# Substitutions in an antibody Fv modelled against a phage protein

The target, a phage protein or one domain of it: MKKVIVFFNSESAVVVSVMKSITTIIREYPNGEKAHLQIMSAGFPSLTGDHKIVHVASDRDVTSEEIIAAASKLFK

The starting heavy and light chains, each numbered sequentially: VH: EVQLQESGPSLVKPSQTLSLTCSVTGDSITSDFWNWIRKFPGNKLEYMGYIGSSGGAIYNPSLKSRISITRDTSKNQYYLQLNSVTTEDTATYYCARQDEYTGMDYWGQGTTLTVSS VL: DVLMTQTPLSLPVSLGDQASISCRSSQSYKSPFLPPRDEWYLQKPGQSPKLLIYKHEIYDSGVPDRFSGSGSGTDFTLKISRVEAEDLGVYYCFQDQRTRQTFGAGTKLELK

Modelled complex:
């Protein structure tokens, strides 16, 4: 299992757990249209001690600062 | 285990409305994406549309003037309505589920509908 | 409107042959955040279509490893390394986008 931070439809970020083989998370906009959110991976050496991989799926460009903030809040 | 089953008439006359039901067990239609597909004589597939977890429906533009996809969450069923049919609507009709991660992974066995005078 | 061009339409093979089936989408996808999904389905006589591959190289449960997918949103390919009798049938490519879902015309994989 891997945890993925989801940024979607300008809503607050959430975390989902998915099988490691999953590469896309499908979401639905309010109008019924689909969003195929590609799972991206990034390494953050200072995030939680040793090198950690953070998985992100987003319908928009997100900064490293946004990712770190969401990870700190949602990974308890 | 997710199962889908199509039901409805096997014969419809031209200009009438085609109505089909997909009955779903093993999953709730309030989640995931619920699709209609048809296969014409000659093995061509046409994607018709879906109804999503929100209850919003998205249609193939070539059918948009004639198609309606609806649901009844209390019966765990979703429906296809196609107006003003012609013999060109003769096909095998399938319902299919797509979850949030994969393609259309569960299909009904299909129901053949003939449009004939 | 999106046109899916699937080639070939008929592919006669001998058992053990390598087979390759290609699809081309007329739509250029411009968003790096919302890519289309490319999928392959197989329909055997008397059966419903079965999902084989979604997202290039992701296999559905029970799909043999002799099947592989490759390509991008405008061109994608299904390969079978060694055709077996159970692989015969009609293959359909499928592209799922935000507002558009389209099947290719199908490729009949059949014995020579």
């Amino acid at each position: 299992m891997k945890k993925v931070i989801v940024f979607f439809n300008s809503e607050s970020a959430v975390v989902v757990s998915v099988m490691k083989s999953i590469t896309t998370i499908i979401r639905e906009y309010p109008n019924g249209e689909k969003a195929h959110l590609q799972i991206m991976s990034a390494g953050f050496p200072s995030l939680t001690g040793d090198h950690k991989i953070v998985h992100v799926a987003s319908d928009r460009d997100v900064t490293s600062e946004e990712i770190i903030a969401a990870a700190s809040k949602l990974f308890k | 285990e997710v199962q889908l089953q199509e039901s409805g008439p096997s014969l419809v006359k031209p200009s009438q409305t085609l109505s089909l039901t997909c009955s779903v067990t093993g999953d709730s239609i309030t989640s995931d994406f619920w699709n209609w597909i048809r296969k014409f004589p000659g093995n061509k597939l046409e994607y018709m549309g879906y109804i999503g977890s929100s209850g919003g429906a998205i249609y193939n533009p070539s059918l948009k003037s004639r198609i309606s996809i609806t649901r009844d969450t209390s019966k765990n069923q979703y429906y296809l309505q196609l107006n003003s049919v012609t013999t060109e609507d003769t096909a095998t009709y399938y319902c299919a589920r797509q979850d949030e991660y994969t393609g259309m992974d569960y299909w009904g066995q299909g129901t053949t509908l003939t449009v004939s005078s | 409107d999106v046109l899916m061009t699937q080639t070939p339409l008929s592919l006669p093979v001998s058992l053990g042959d390598q087979a390759s089936i290609s699809c081309r989408s007329s739509q250029s996808y411009k968003s790096p955040f919302l890519p289309p999904r490319d999928e392959w389905y197989l329909q055997k006589p008397g059966q419903s279509p079965k999902l084989l591959i979604y997202k290039h190289e992701i296999y559905d449960s029970g799909v043999p490893d002799r099947f592989s997918g490759s390509g991008s949103g405008t061109d994608f390919t299904l390969k079978i390394s060694r055709v077996e009798a159970e692989d015969l049938g009609v293959y359909y490519c499928f592209q799922d986008q935000r507002t558009r879902q389209t099947f290719g015309a199908g490729t009949k994989l059949e014995l020579k």

Every structure and outcome described here is a model's prediction, and none has been measured.

Trial 1. Heavy Ile58→Arg, heavy Tyr101→Arg and light Lys55→Leu are made together. Ile58 rests on target Gly32, Tyr101 covers target Val18, Ile22 and Ile25, and Lys55 hydrogen-bonds to target Gln38. The variant comes out far behind the starting design in the prediction, with no reliable placement on the target. Putting a charge against a hydrophobic patch is a plausible cause, but any of the three substitutions could contribute.

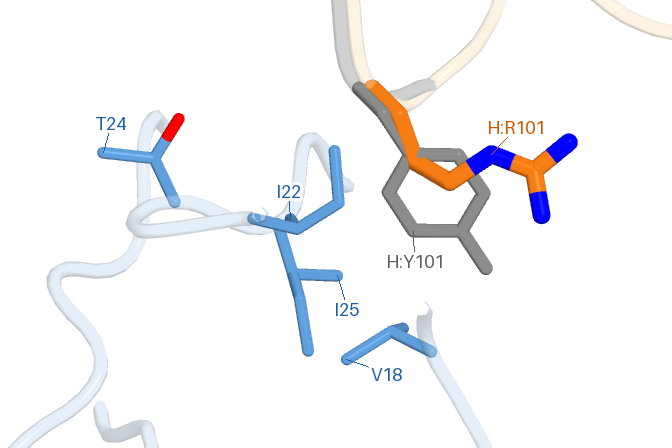
Heavy Tyr101→Arg, with the old side chain in gray, the new one in orange, and target Val18, Ile22, Thr24 and Ile25 in blue. In every panel, a dashed line is a polar contact in that particular model; the discussion ignores those that don't recur across predictions.

Trial 2. Heavy Asp99→Glu and Thr102→Pro alter CDR-H3 residues that graze target Ile26, while light Arg98→His replaces a residue that lies against target Tyr29 and forms a salt bridge with target Glu33. The prediction puts this design behind the running best. Pro102 packs against target Thr24 and Ile26, but His98 finds no lasting partner, and heavy Tyr101 and light Phe33 each lose some packing. The missing salt bridge may matter, since histidine is shorter than arginine and usually uncharged.

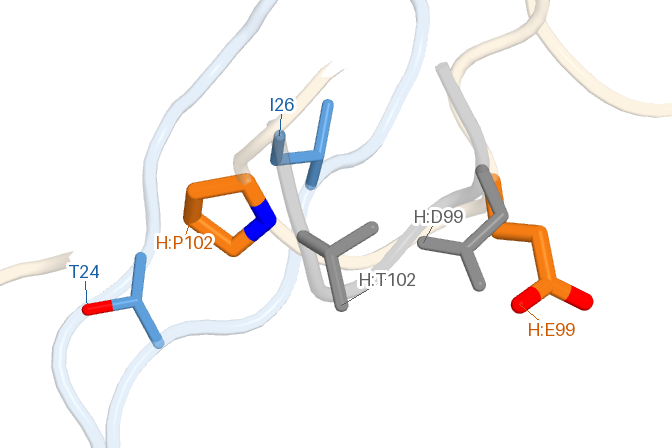
Heavy Thr102→Pro and Asp99→Glu beside target Thr24 and Ile26.

Trial 3. Light Phe33→His changes a CDR-L1 ring that sits on the target loop formed by Asp59, Arg60 and Asp61. The two designs come out level in the prediction, and phenylalanine stays. Histidine keeps the packing and adds a hydrogen bond to target Asp61, which may do little more than replace bonds to water.

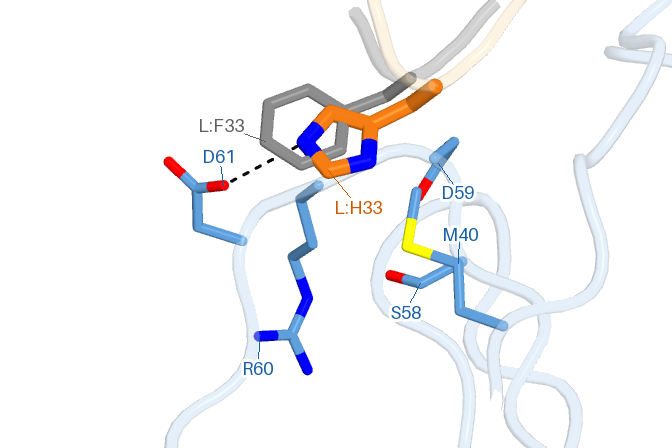
Light Phe33→His beside target Asp59, Arg60 and Asp61.

Trial 4. Heavy Gly56→Ser adds a small side chain in CDR-H2, where glycine only brushes target Glu28. This design comes out ahead in the prediction and becomes the running best. Serine lightly touches target Glu28, Pro30, Asn31 and Gly32, and heavy Tyr50 now packs against that glycine. The likely benefit is a closer fit around the target's turn, perhaps with a less flexible binder loop.

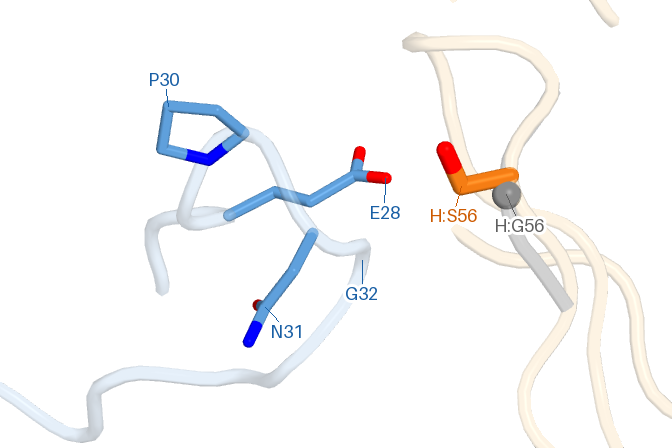
Heavy Gly56→Ser near target Glu28, Pro30, Asn31 and Gly32.

Trial 5. Heavy Tyr50→Arg replaces a residue that hydrogen-bonds to the backbone of target Gly32 and packs against both Gly32 and Lys34. In the prediction the variant falls far behind, and the model cannot place it with confidence. Tyrosine offers a broad, rigid ring tipped with a hydroxyl, a combination that a flexible, charged side chain probably cannot imitate.

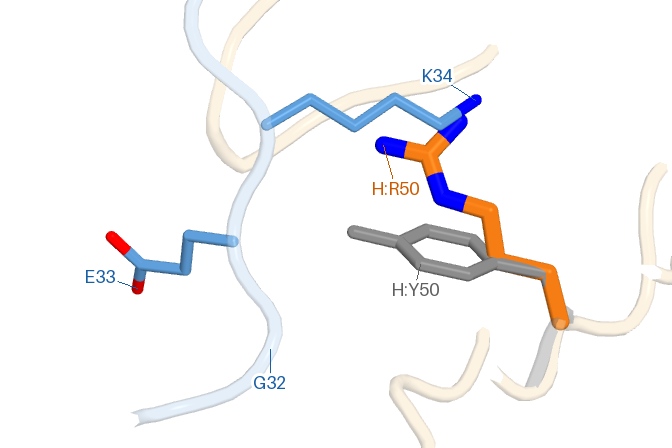
Heavy Tyr50→Arg, laid onto the earlier design's pose, with target Gly32, Glu33 and Lys34.

Trial 6. Light Tyr54→Trp enlarges a framework residue that just reaches target Ile22. The variant comes out neither ahead nor behind in the prediction and is set aside. Tryptophan makes no persistent contact, while heavy Tyr50 loses its packing on target Gly32 and light Arg98 its packing on target Tyr29. Extra bulk seems to offer little at this edge of the interface.

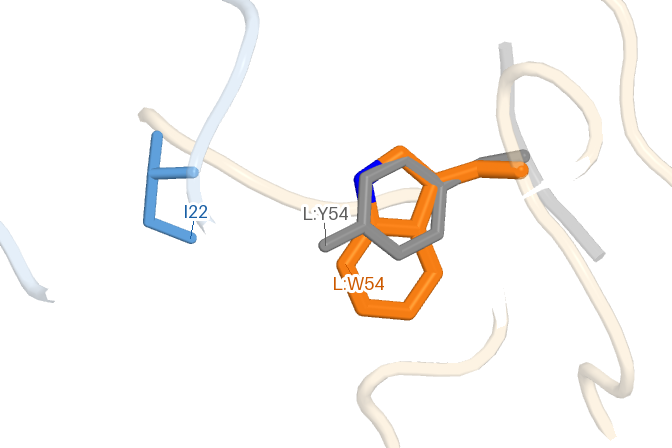
Light Tyr54→Trp near target Ile22.

Trial 7. Heavy Glu100→Tyr is combined with light Gln97→Ser. Glu100 makes a backbone-to-backbone hydrogen bond with target Ile26 and a salt bridge with target Arg27, whereas Gln97 skims target His36. The pair comes out ahead in the prediction, and both substitutions join the running best. Tyr100 keeps the backbone bond and trades the salt bridge for packing on Ile26, while Ser97 remains peripheral. Covering a hydrophobic side chain may be worth more than the ion pair, although neither substitution is tested alone.

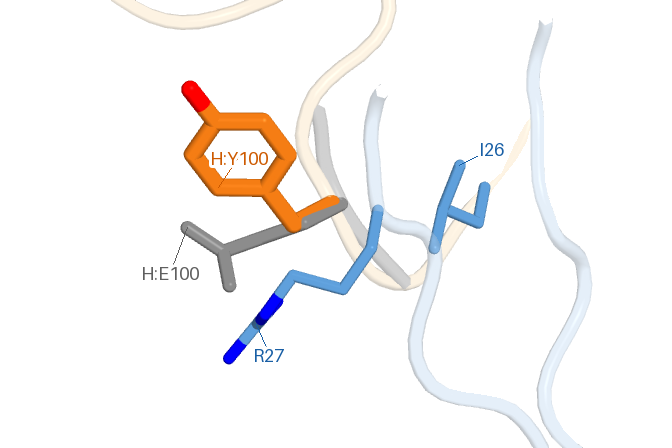
Heavy Glu100→Tyr beside target Ile26 and Arg27.

Trial 8. The light chain receives Phe33→Lys, Pro35→Gln and Tyr59→Leu. Phe33 lies on target residues 59 to 61, the backbone of Pro35 hydrogen-bonds to target His36, and Tyr59 has no regular partner. The prediction shows a tie, so the running best stands. Lys33 forms a salt bridge with target Asp61 and a backbone bond with target Gln38, Gln35 bonds to the His36 backbone, and Leu59 stays out of contact. Losses may offset the gains, since light Arg37 leaves target Ile26 and light Asp96 drops its backbone bond to His36.

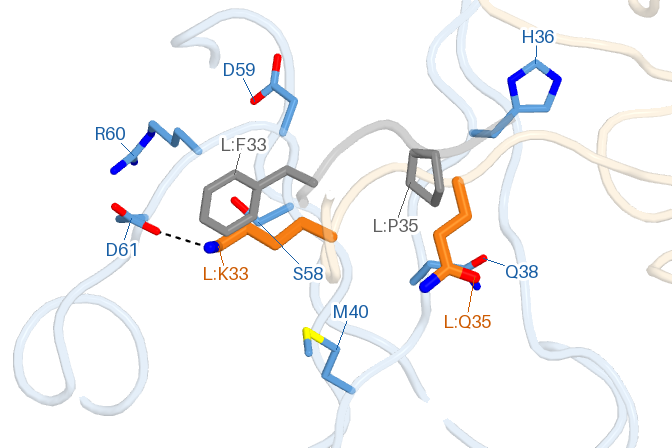
Light Phe33→Lys and Pro35→Gln with target His36, Gln38, Arg60 and Asp61.

Trial 9. Light Leu34→Asn puts an amide where leucine packs against target Ala35 and Asp59. The substitution comes out ahead in the prediction and is carried forward. Asparagine stays against Ala35 and hydrogen-bonds to the backbone of target Lys34 and His36. Light Pro35 gains packing on target Gln38, though light Asp96 loses its backbone bond to His36. The amide probably helps by satisfying polar groups along the target strand, which leucine's side chain cannot do.

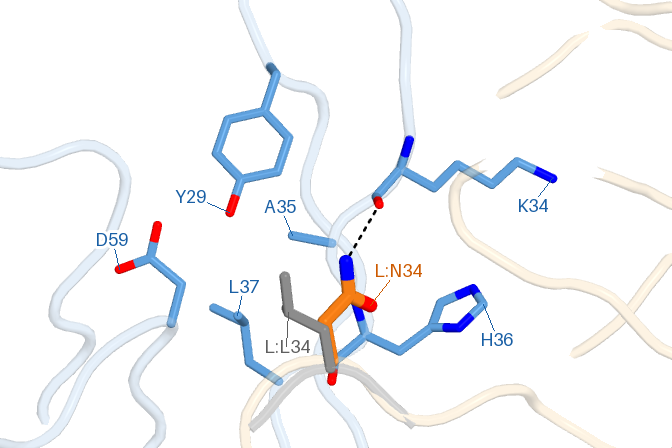
Light Leu34→Asn beside target Lys34, Ala35, His36 and Asp59.

Trial 10. Heavy Tyr101→Thr, light Pro35→Ser and light Lys55→Thr each introduce a small hydroxyl-bearing residue. Tyr101 spans target Val18, Ile22 and Ile25, Pro35 meets target His36 and Gln38, and Lys55 hydrogen-bonds to Gln38. The result lands behind the running best in the prediction. Thr101 reaches only Ile22, and Ser35 and Thr55 make merely glancing contacts. These side chains appear too short to replace what was removed, even though light Tyr54 now packs on Ile22. The cost cannot be assigned to any one of them.

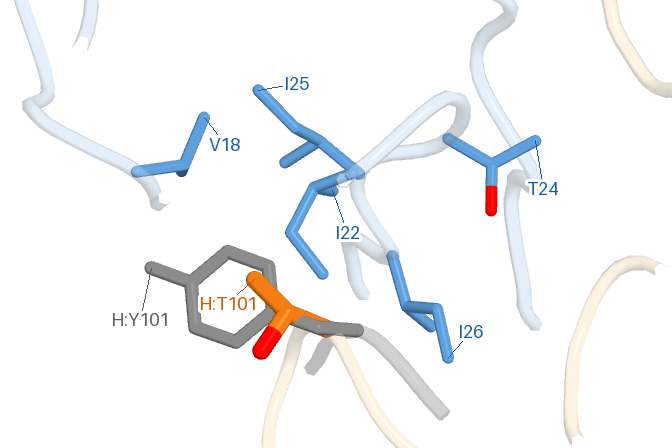
Heavy Tyr101→Thr with target Val18, Ile22 and Ile25.

Trial 11. Light Phe33→His returns, now in a design containing light Asn34, with phenylalanine still resting on target Asp59, Arg60 and Asp61. Again the prediction comes out even, and phenylalanine is retained. Histidine preserves the packing and hydrogen-bonds to Asp61 as before, which suggests that either ring serves this polar loop.

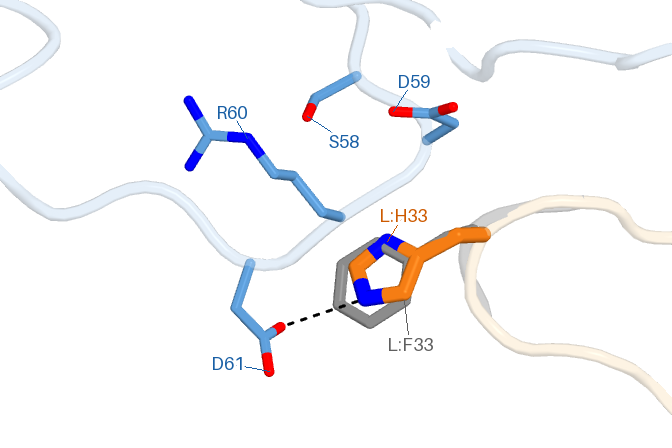
Light Phe33→His with target Ser58, Asp59, Arg60 and Asp61.

Trial 12. Heavy Gln98→Ile replaces a CDR-H3 amide that hydrogen-bonds to target Lys34. Isoleucine comes out behind in the prediction. It makes only faint contact with target Ile26 and Lys34, and although light Asp96 regains its backbone bond to target His36, that does not compensate. The lysine's charged tip probably needs a hydrogen-bond acceptor here.

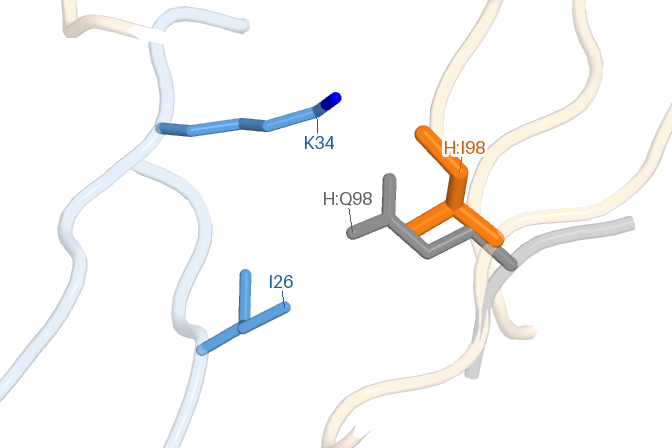
Heavy Gln98→Ile near target Ile26 and Lys34.

Trial 13. Heavy Phe33→Ile accompanies heavy Gln98→Leu. The phenylalanine lies across target Ile26, Glu28 and Lys34, and the glutamine bonds to that same lysine. Together they come out behind in the prediction. Leu98 packs against Ile26 and Lys34 but cannot supply the hydrogen bond, and Ile33 no longer reaches Ile26. Heavy Ser54 also loses its bonds to Glu28, while heavy Tyr100 gains one. The result fits a need for polarity at heavy position 98, though the missing ring may share the cost.

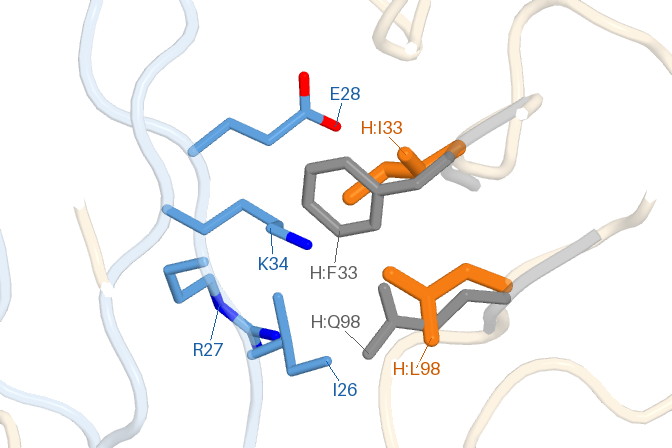
Heavy Phe33→Ile and Gln98→Leu with target Ile26, Glu28 and Lys34.

Trial 14. Heavy Tyr50→Glu and Gln98→Asp place acids near target Lys34, which the tyrosine packs against and the glutamine hydrogen-bonds. Tyr50 also holds the backbone of target Gly32. The prediction leaves this variant far behind, docked in a different orientation. Glu50 now lies against target Thr48, and Asp98 has no stable contact. Opposite charge apparently cannot substitute for the shape and reach of the original pair.

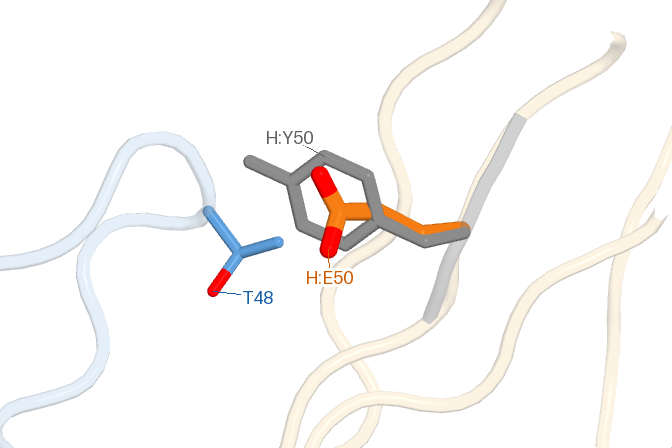
Heavy Tyr50→Glu near target Thr48, with the earlier binder laid onto the variant's pose.

Trial 15. Heavy Tyr50→Gln offers a neutral amide in place of the ring that contacts target Gly32 and Lys34. It comes out far behind in the prediction, with no dependable docked arrangement. Glutamine can form hydrogen bonds and carries no charge, so the feature missing from all the replacements at this position is probably the ring, which both packs and positions the hydroxyl.

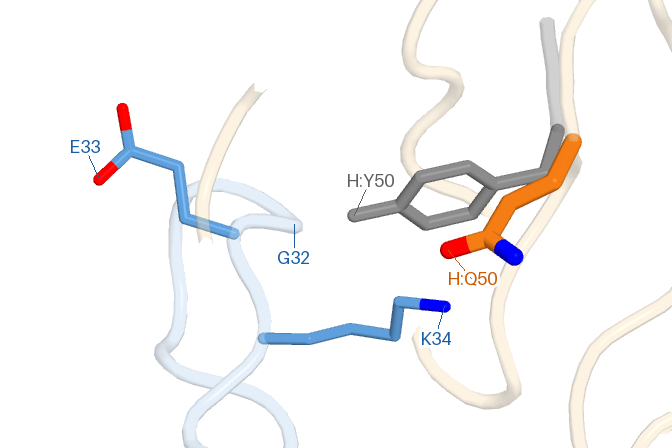
Heavy Tyr50→Gln with target Gly32, Glu33 and Lys34.

Trial 16. Heavy Asp99→Met is paired with light Phe33→Thr. Asp99 grazes target Ile26, and Phe33 covers target Asp59, Arg60 and Asp61. The running best stays ahead of this variant in the prediction. Met99 remains marginal and Thr33 keeps only Asp59. Heavy Tyr101 slips off target Val18 and Ile25, while light Tyr54 picks up target Thr24. Threonine may lack the reach of phenylalanine, histidine or lysine, but the disturbance of CDR-H3 could matter as much.

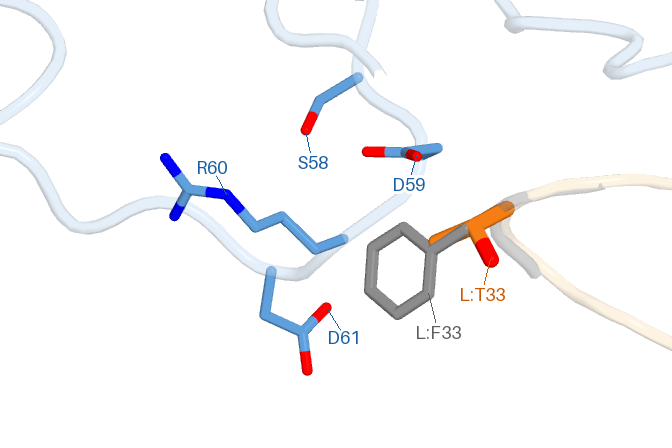
Light Phe33→Thr beside target Asp59, Arg60 and Asp61.

Trial 17. Light Asn34→Met replaces the amide that touches target Ala35 and bonds to the backbone of target Lys34 and His36. Neither design comes out ahead in the prediction, so asparagine remains. Methionine spreads over target Ala35, His36, Leu37 and Asp59. Heavy Tyr50, light Phe33 and light Asp96 gain hydrogen bonds, while light Pro35 loses one. Broader packing and these adjustments seem to make up for the amide, so a polar side chain is not the only solution here.

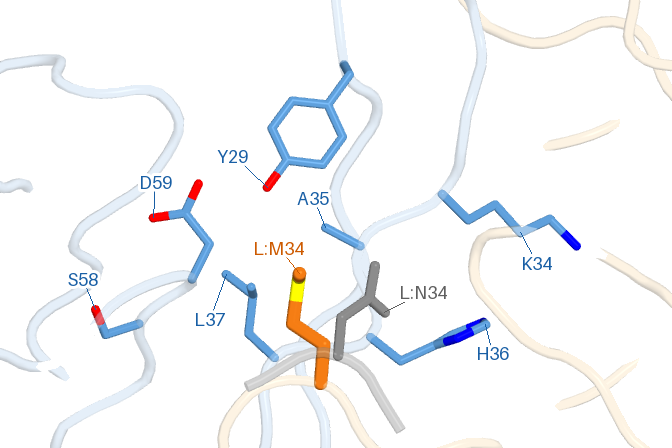
Light Asn34→Met with target Ala35, His36, Leu37 and Asp59.

Trial 18. Light Ser31→Asn, Asn34→Asp and Arg37→Ile all fall in CDR-L1. Ser31 has no consistent contact, Asn34 bonds to the backbone of target Lys34 and His36, and Arg37 packs against target Ile26 and His36. The combination comes out ahead in the prediction, and all three are kept. Asn31 stays clear of the target, Asp34 retains Ala35 packing and the His36 backbone bond, and Ile37 rests on His36. Heavy Tyr50 gains a bond to the Lys34 backbone, heavy Gln98 packs on Ile26, and light Lys55 bonds to target Thr23, although light Pro35 loses its bond to His36. A smaller residue at light position 37 may let its neighbors settle closer, but no substitution can be credited separately.

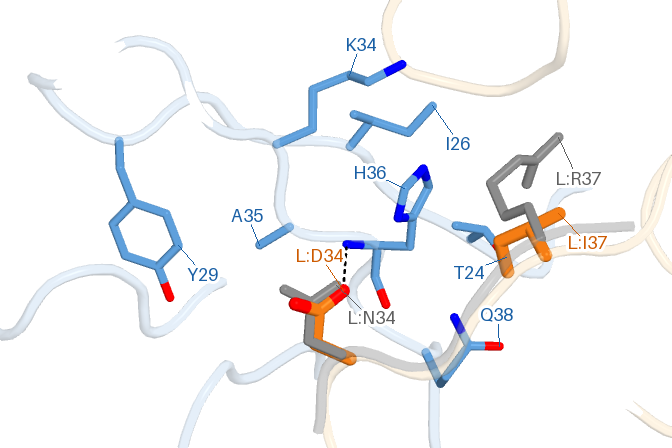
Light Asn34→Asp and Arg37→Ile with target Ile26, Lys34, Ala35 and His36.

The design from trial 18 is the best overall, with a confidently modelled interface, and it comes out far ahead of the start in the prediction. It carries heavy Gly56→Ser and Glu100→Tyr, with light Ser31→Asn, Leu34→Asp, Arg37→Ile and Gln97→Ser.

Its sequences: VH: EVQLQESGPSLVKPSQTLSLTCSVTGDSITSDFWNWIRKFPGNKLEYMGYIGSSGSAIYNPSLKSRISITRDTSKNQYYLQLNSVTTEDTATYYCARQDYYTGMDYWGQGTTLTVSS VL: DVLMTQTPLSLPVSLGDQASISCRSSQSYKNPFDPPIDEWYLQKPGQSPKLLIYKHEIYDSGVPDRFSGSGSGTDFTLKISRVEAEDLGVYYCFQDSRTRQTFGAGTKLELK

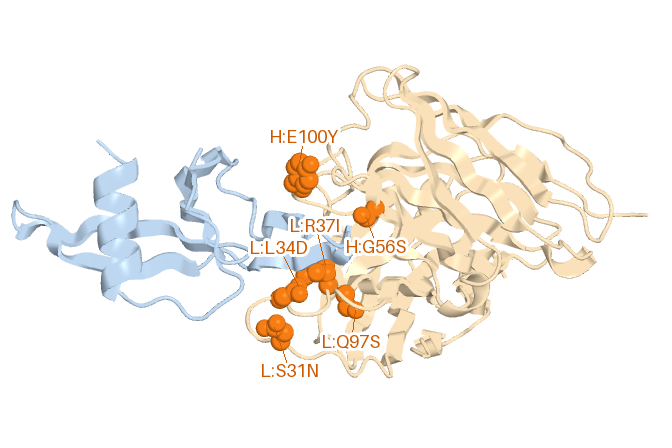
The whole final complex, with the target in pale blue, the binder in pale orange, and side chains that differ from the start as orange spheres.

The predictions favor a binder that surrounds target Lys34, with a tyrosine at heavy position 50, an amide at heavy 98 and the salt bridge from light Asp96. Tyr50 and Gln98 have the clearest support, because each is replaced alone at a cost. Heavy Phe33 packs across target Ile26, Glu28 and Lys34, heavy Ser53 and Ser54 hydrogen-bond to Glu28, and serine is preferred to glycine at heavy 56.

On less direct evidence, the predictions favor tyrosines at heavy 100 and 101, for the target's Ile26 backbone and its Val18, Ile22 and Ile25 patch. They also favor keeping light Arg98 paired with target Glu33 and light Lys55 within reach of target Gln38. Light position 34 suits asparagine or methionine, or aspartate alongside Asn31 and Ile37, while light 33 accepts either phenylalanine or histidine. The changes to avoid are removing the ring at heavy 50, making heavy 98 hydrophobic and, more tentatively, putting a small or charged residue at heavy 101.